# Reshaping an antibody against a GspE N-terminal domain

The starting design was an antibody Fv, with paired heavy and light variable domains, set against a type II secretion system protein GspE N-terminal domain-containing protein from a Planctomycetota bacterium. Structures and changes in binding all came from computer prediction, with no lab measurement. Numbering runs sequentially along each chain rather than following an antibody scheme.

Target: MTTRAPRMKFGQIAIMLGFVDEEQLDEALRVQRETSARGGRHKLLGLVMLELGMIDNAALIEILKRYEELESSVDETL

Starting design: VH: EVKLVESEGGLVQPGSSMKFSCTASGFTINNHAMAWVRQVPGKGLEWVANIYAGGPLTDYLDSLKSRFIISRDNAKNILYLQMSSLKSEDTATYYCARLNRQRGFQYWGQGTTLTVSS VL: DIVMTQSQKFMSTSVGDRVSVTCKASQNIDSRLAWYQQKPGQSPKALIYSASTRASGVPDRFTGSGSGTDFTLTINNVQSEDLAYFCQQSLGSGATFGGGTKLEIK

This is the structural model for those sequences.
Amino acid sequence: MTTRAPRMKFGQIAIMLGFVDEEQLDEALRVQRETSARGGRHKLLGLVMLELGMIDNAALIEILKRYEELESSVDETL
Amino acid sequence: EVKLVESEGGLVQPGSSMKFSCTASGFTINNHAMAWVRQVPGKGLEWVANIYAGGPLTDYLDSLKSRFIISRDNAKNILYLQMSSLKSEDTATYYCARLNRQRGFQYWGQGTTLTVSS
Amino acid sequence: DIVMTQSQKFMSTSVGDRVSVTCKASQNIDSRLAWYQQKPGQSPKALIYSASTRASGVPDRFTGSGSGTDFTLTINNVQSEDLAYFCQQSLGSGATFGGGTKLEIK
């Protein structure tokens, strides 16, 4: 079972902020699914991207901050 | 193969407007962050603007944001820079570039020269 | 705004020398630093990203080092060409470049 991002997904935010492109996102999603399929521990997409060298820790934190900002804004308006 | 080709430059008078285009090939422009970077003759490089993949998110050098607009036409695979109220200090070679914020500007066009002179 | 400073605008050197080009950031940028080479009349060419990782096709005589605020591009076996080198930071949403360092070959 894969952990899914909230309404605006982590991968979409990573692309929106300019850290990865769609080809990198597709690769990261493929690796995530392959790890889960082999019975390994399910990894969050950001950790997969970090391990693949697509982003560094500072980029991960920036994406997560934007993710939290978008989720808080949506919750407040609903 | 990734290629970026800027439109021809020009000589304009102060206060004029001009629009540069950059034709991208070898990739889909909407899937990447794209940028304009300029270089004043004999001087360093200055970032102008970014436009990000998938959406209308843009960033500008603060001093330029009131006069410059970055945009793209996804159907034609073209990046644009619309410049208005041009000043002599806007005289530069303008480069189209593909941006990755983790890795920087890995692909550059050949550059196109704007001269703003009375 | 993050200011990138290359304190040496010009450096004289000779073919075969080892040269170090420096770049200082006005605040901690971790390893988000790239180096570019520019030949006269040409667009910039990427050399180094993430402070120390060589871009594809870049020879190993170019090495990047540093983190935080102080960064160095080391060029071994300098070739006979009048070249410029620029640093660039990509922390935050924009990018800023150093003023550039030109090598003058004697």

The heavy chain made most of the contact. Its CDR-H1 lay against target Asp21 and Glu22, and CDR-H2 against target Leu17 and Gly18. CDR-H3 hydrogen-bonded to the target backbone from Leu17 to Phe19 and reached target Ile55, Asp56 and Glu62. From the light chain, Arg32 sat beside target Phe19.

## The arginines at the interface

The first candidate was light p.Arg32Met. The arginine had rested against target Phe19 and Ala59 and formed a salt bridge with target Asp56. Carrying this replacement, the binder was predicted to bind worse than the starting design.

Methionine kept the nonpolar contacts and added target Ala58, but could not pair with the aspartate. Heavy Arg101 also lost its salt bridge to target Glu62. The missing charge pairs probably outweighed the extra packing, and the arginine stayed.

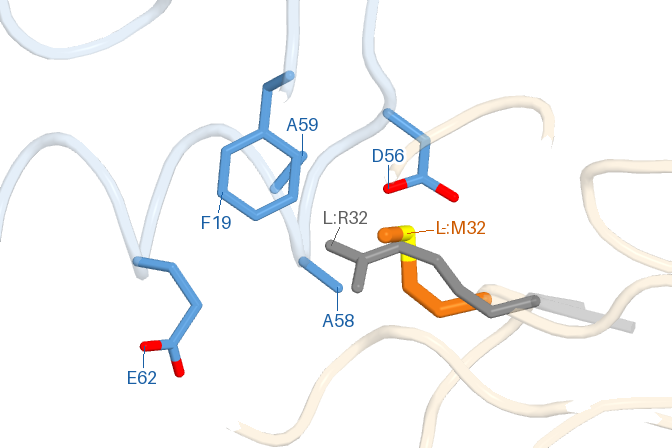
Light p.Arg32Met near target Phe19, Asp56 and Ala59, with the old side chain gray, the new one orange and target residues blue. In every panel, a dashed line is a polar contact in that particular model; a bond that most other predictions lack is treated as absent in the text.

Next came heavy p.Ala53Trp/p.Arg101His with light p.Arg32Asn. Heavy Ala53 had grazed target Ile15 and Met16, and light Arg32 had paired with target Asp56. Heavy Arg101 had hydrogen-bonded to the backbone of target Leu17 and Gly18, leaned on Phe19 and paired with Glu62. The prediction marked this as probably a far worse binder.

No reliable placement emerged. Removing both arginines while adding a bulky ring could explain that, but the blame could not be divided.

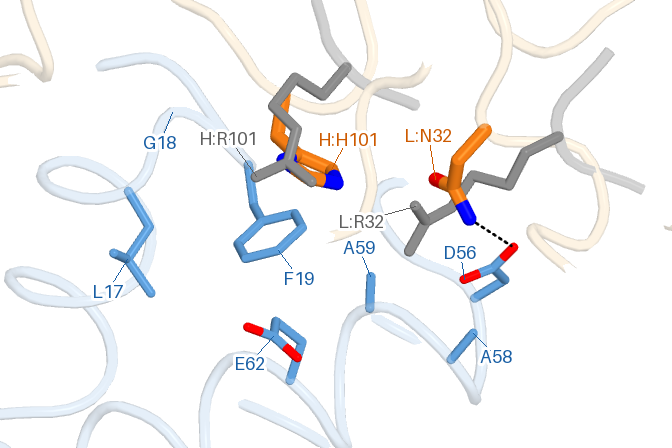
Heavy p.Arg101His and light p.Arg32Asn, with target Leu17 to Phe19, Asp56 and Glu62.

## The first two heavy-chain loops

Heavy p.Ala53Ser/p.Leu57Ala changed two lightly engaged residues: the alanine beside target Ile15 and Met16, and a leucine that brushed target Met16 and Arg66. Predicted binding hardly changed.

The serine hydrogen-bonded to the backbone of target Ile15, while heavy Ala57 made no lasting contact. A hydrogen bond that merely displaces one to water often gains little. Neither replacement was kept.

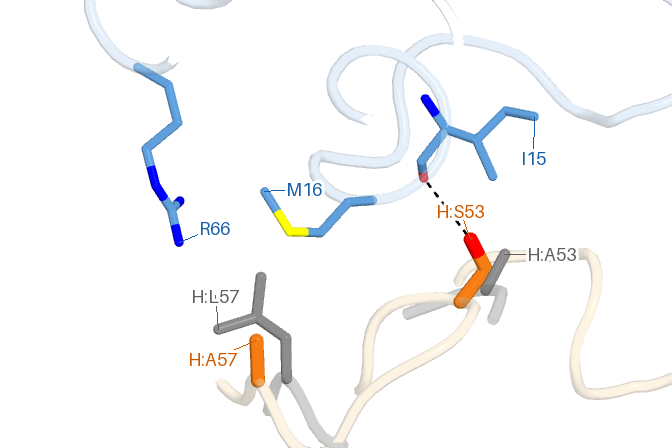
Heavy p.Ala53Ser/p.Leu57Ala beside target Ile15, Met16 and Arg66.

Heavy p.Asn31Gly removed a side chain that had lain against target Glu22. Against the starting design, it was predicted to give a better binder, and this became the best design so far.

Glycine only skimmed target Asp21 and Glu22, so new contacts did not explain the gain. It may have eased crowding or let the loop bend more comfortably.

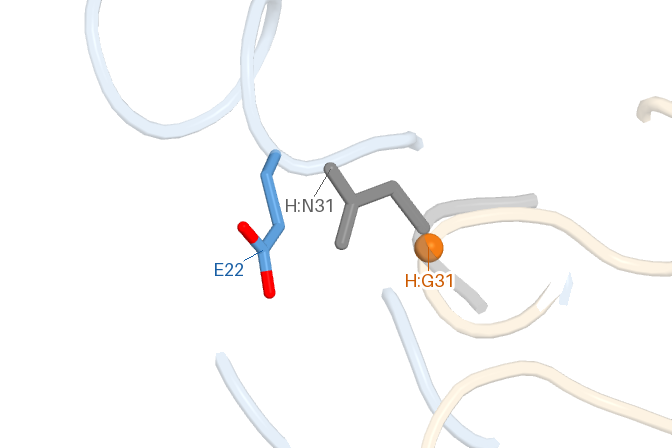
Heavy p.Asn31Gly next to target Glu22.

## CDR-H3 and the neighbouring light chain

The following candidate joined heavy p.Gln102Met to light p.Ala95Phe. The glutamine had touched target Ile55 and hydrogen-bonded to Asp56 and its backbone; the alanine had no consistent target contact. Carrying both, the binder was expected to bind better than the best design so far, and both were kept.

Methionine gave up the hydrogen bonds but nestled against target Phe19, Ile55 and Asp56, a largely nonpolar patch that plausibly suited its flexible, oily side chain. Light Phe95 made no lasting target contact, though an indirect contribution could not be excluded.

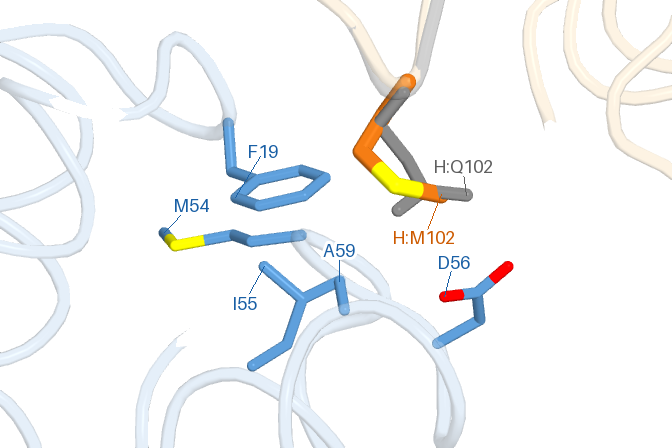
Heavy p.Gln102Met among target Phe19, Met54, Ile55 and Asp56.

Heavy p.Asn100Lys came with light p.Leu91Ala. The asparagine had hydrogen-bonded to the backbone of target Phe19, while the leucine had no stable hold on the target. The computed verdict was probably a much poorer binder.

Lysine gained a salt bridge with target Asp21 and a hydrogen bond to target Gln24, but lost the backbone bond. Exposed charge pairs may have been a poor trade for that short link, although trimming the leucine could also have loosened the antibody's own packing.

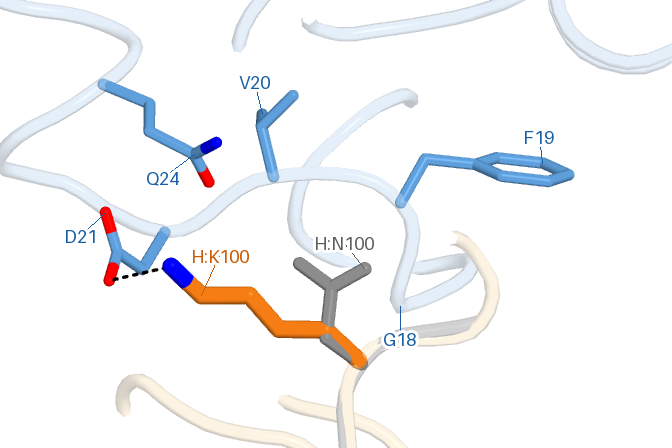
Heavy p.Asn100Lys near target Phe19, Asp21 and Gln24.

Light p.Arg32Met then returned on the updated design, where the arginine's contact was its salt bridge to target Asp56. It hurt predicted binding badly.

Methionine only grazed the aspartate, apparently offering nothing in exchange for the charge pair. The arginine stayed.

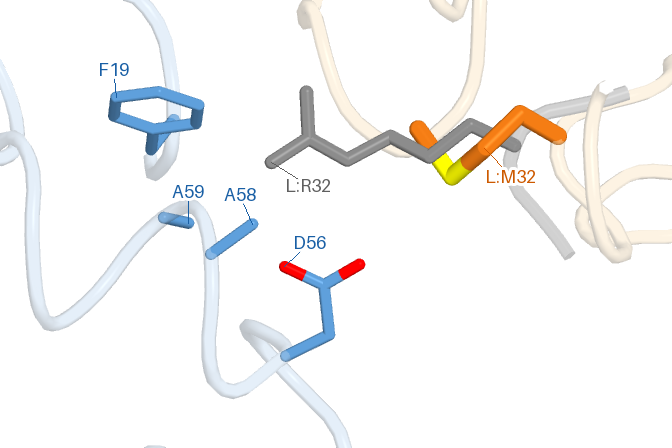
Light p.Arg32Met with target Phe19, Asp56, Ala58 and Ala59.

Heavy p.Leu57Trp with light p.Leu91Trp enlarged two peripheral residues. The heavy leucine had brushed target Met16 and Arg66, and the light one had made no regular contact. Against the best design so far, the pair left predicted binding about the same.

Heavy Trp57 settled against target Met16 and light Trp91 against target Ala58. Extra contact at these edges seemed to add little, and neither was kept.

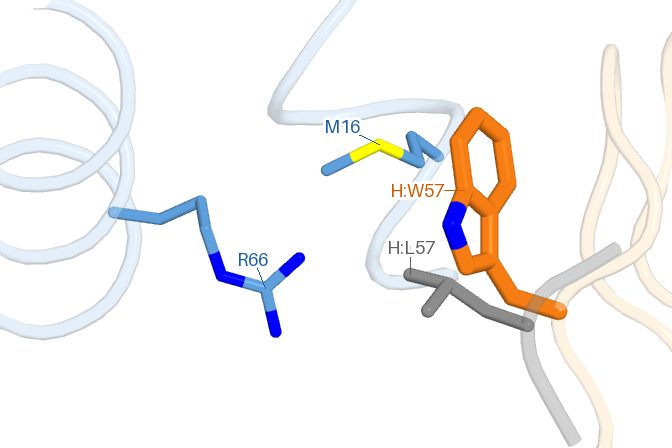
Heavy p.Leu57Trp beside target Met16 and Arg66.

In heavy p.Gly31Asp/p.Asn100Arg/p.Arg103Ile, the glycine had skimmed target Ile15, Asp21 and Glu22, the asparagine had held the backbone of target Phe19, and the arginine had just reached target Gln24. Carrying these, the binder was predicted to bind far worse.

Heavy Asp31 put negative charge near target Glu22, and heavy Ile103 fell out of contact. Like the earlier lysine, heavy Arg100 traded the backbone bond for target Asp21 and Gln24. Contacts also shifted in the first two heavy loops. Repulsion and the lost bond were both plausible causes.

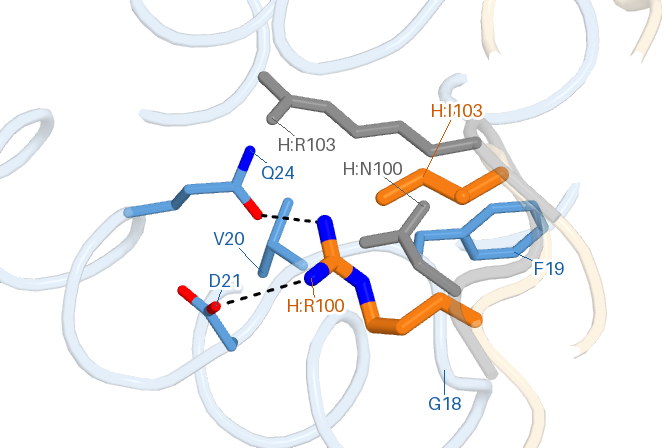
Heavy p.Asn100Arg/p.Arg103Ile near target Phe19, Asp21 and Gln24.

Heavy p.Met102Arg, tried alone, replaced the methionine lying against target Phe19, Ile55 and Asp56. The prediction pointed to a probable steep drop in binding.

The complex could not be placed with confidence. Despite the nearby aspartate, this patch probably could not accommodate a bulky, charged group.

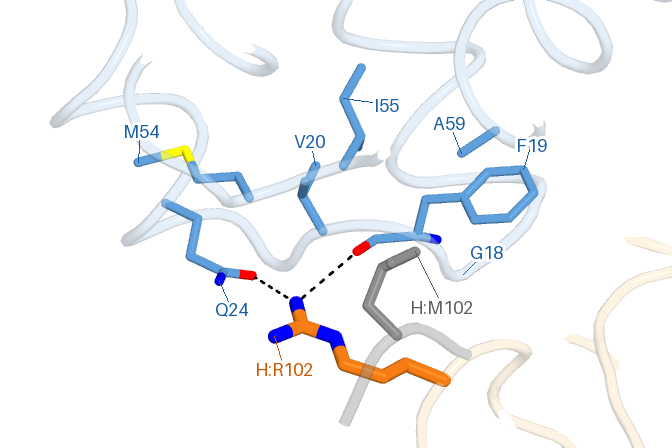
Heavy p.Met102Arg with target Phe19, Met54 and Ile55.

Heavy p.Met102Arg was also paired with light p.Arg32Tyr, replacing that same methionine and the partner of target Asp56. This hurt predicted binding severely.

The antibody shifted on the target. Heavy Arg102 only brushed target Met54, while light Tyr32 lay against target Phe19 and Ala59. A new salt bridge joined heavy Asp59 to target Arg66, but contacts with target Ile15, Gly18 and Asp21 were lost elsewhere. Again, arginine seemed unable to fill the methionine's place.

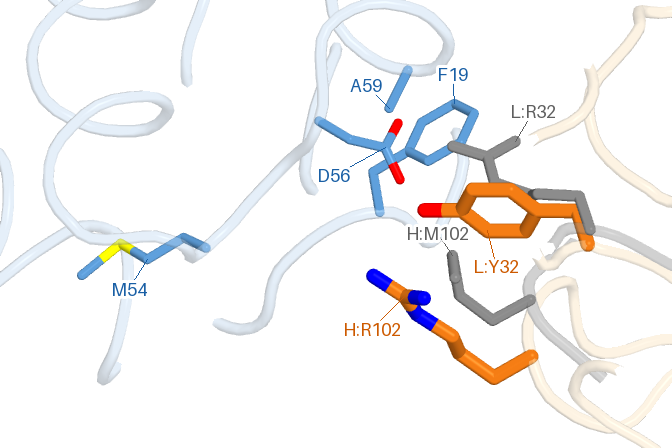
Light p.Arg32Tyr and heavy p.Met102Arg near target Phe19, Met54, Asp56 and Ala59, with the old binder laid onto the new pose.

## Around target Met16, Gly18 and Phe19

Heavy p.Tyr52Phe/p.Leu57Ile came with light p.Arg32Asn. The tyrosine had covered target Leu17 and Gly18, the leucine had grazed target Met16 and Arg66, and the arginine had paired with target Asp56. Against the best design so far, this candidate was predicted to be a far poorer binder.

The phenylalanine retained the tyrosine's contacts, and both new heavy residues reached target Met16. Light Asn32 scarcely met target Asp56. Since the heavy replacements were conservative, the uncompensated loss of the salt bridge was the likelier cause.

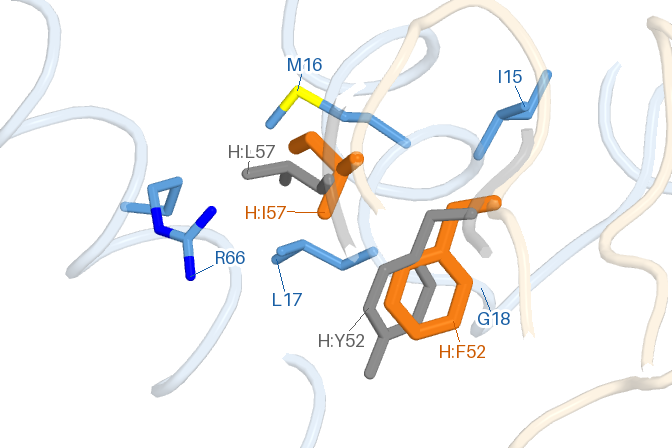
Heavy p.Tyr52Phe/p.Leu57Ile beside target Met16, Leu17 and Gly18.

Heavy p.His32Tyr/p.Ala33Ser/p.Tyr52Ser replaced a histidine resting on target Asp21, an alanine just touching target Gly18, and the tyrosine over target Leu17 and Gly18. Carrying them, the binder was expected to bind much like the best design so far.

Heavy Tyr32 kept the aspartate contact, heavy Ser33 stayed marginal, and heavy Ser52 and Pro56 met target Met16. The ring at heavy position 52 thus seemed dispensable in this combination. None was kept.

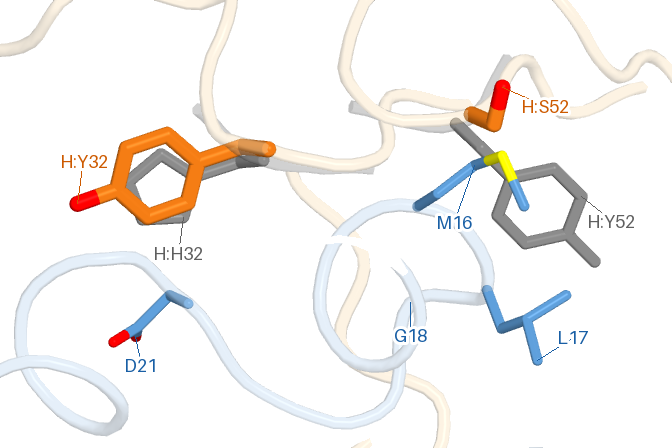
Heavy p.Tyr52Ser/p.His32Tyr with target Met16, Leu17, Gly18 and Asp21.

Heavy p.Ala33Leu/p.Gly55Val was combined with light p.Arg32Met. The alanine had brushed target Gly18, the glycine had no lasting contact, and the arginine had paired with target Asp56. The prediction marked this as probably a better binder, making it the best design so far.

Heavy Leu33 pressed against target Gly18, which heavy Tyr52 released. Heavy Val55 met target Met16, and heavy Ala53 gained a backbone hydrogen bond to it. Light Met32 now rested on target Phe19. Because that methionine alone had fared badly on the same background, the heavy pair probably compensated for the lost salt bridge or gave it a better seat.

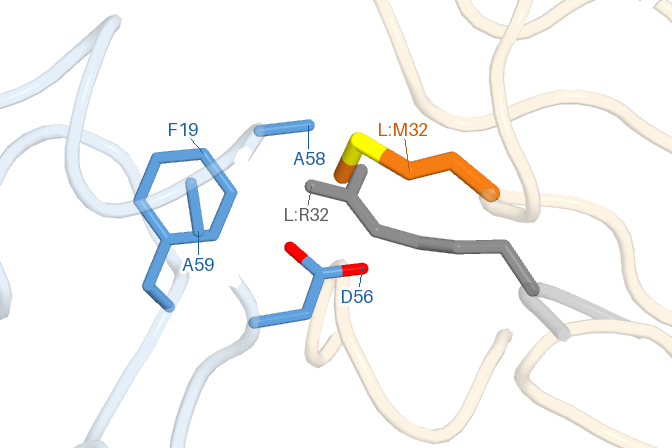
Light p.Arg32Met beside target Phe19, Asp56, Ala58 and Ala59.

Heavy p.Arg101Gln/p.Met102Lys/p.Arg103Leu rewrote the middle of CDR-H3. Heavy Arg101 had gripped target Leu17 to Phe19 and Glu62, heavy Met102 had covered target Phe19, Ile55 and Asp56, and heavy Arg103 had grazed target Gln24. The replacements hurt predicted binding greatly and were dropped.

No dependable arrangement emerged. Losing heavy Arg101 and putting charge at heavy position 102 both echoed earlier losses, though neither was isolated here.

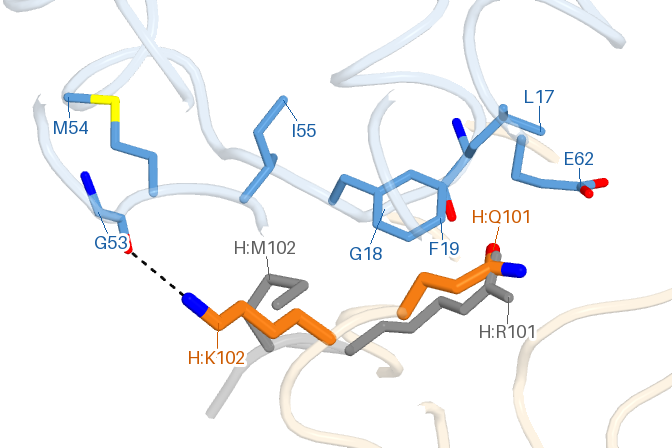
Heavy p.Arg101Gln/p.Met102Lys with target Leu17 to Phe19, Ile55 and Glu62.

## What the target wants

The overall best carried heavy p.Asn31Gly/p.Ala33Leu/p.Gly55Val/p.Gln102Met and light p.Arg32Met/p.Ala95Phe. It had a confidently modelled interface and was predicted to bind far better than the start.

Final design: VH: EVKLVESEGGLVQPGSSMKFSCTASGFTINGHLMAWVRQVPGKGLEWVANIYAGVPLTDYLDSLKSRFIISRDNAKNILYLQMSSLKSEDTATYYCARLNRMRGFQYWGQGTTLTVSS VL: DIVMTQSQKFMSTSVGDRVSVTCKASQNIDSMLAWYQQKPGQSPKALIYSASTRASGVPDRFTGSGSGTDFTLTINNVQSEDLAYFCQQSLGSGFTFGGGTKLEIK

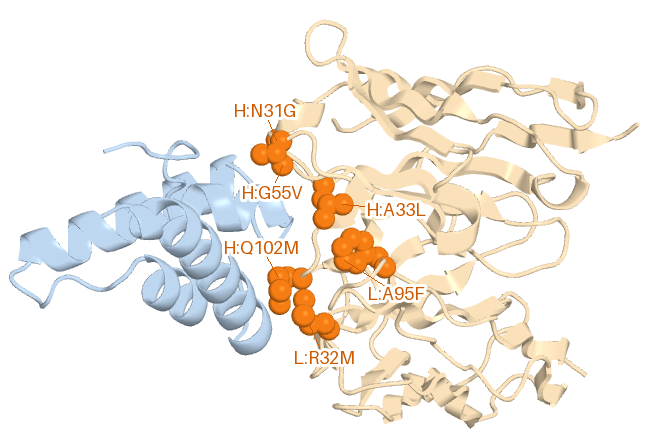
The whole final complex, with the target pale blue, the binder pale orange and side chains that differ from the start as orange spheres.

The predictions favored a CDR-H3 fitted to the target's backbone: a compact asparagine at heavy 100 bonding to target Phe19, and an arginine at heavy 101 holding target Leu17 and Gly18 while pairing with Glu62. Both were only ever replaced alongside other residues, so that evidence was indirect. Heavy 102 suited an uncharged methionine against target Phe19 and Ile55.

Around this core, the predictions favored glycine at heavy 31 and, as a pair, leucine at heavy 33 and valine at heavy 55 over target Gly18 and Met16. Light 32 did best as an arginine paired with target Asp56 unless that heavy pair accompanied a methionine. Heavy 52 and 57 appeared more forgiving. The changes to avoid were positive charge at heavy 102 and, less certainly, long basic side chains at heavy 100 and an acid at heavy 31 facing target Glu22.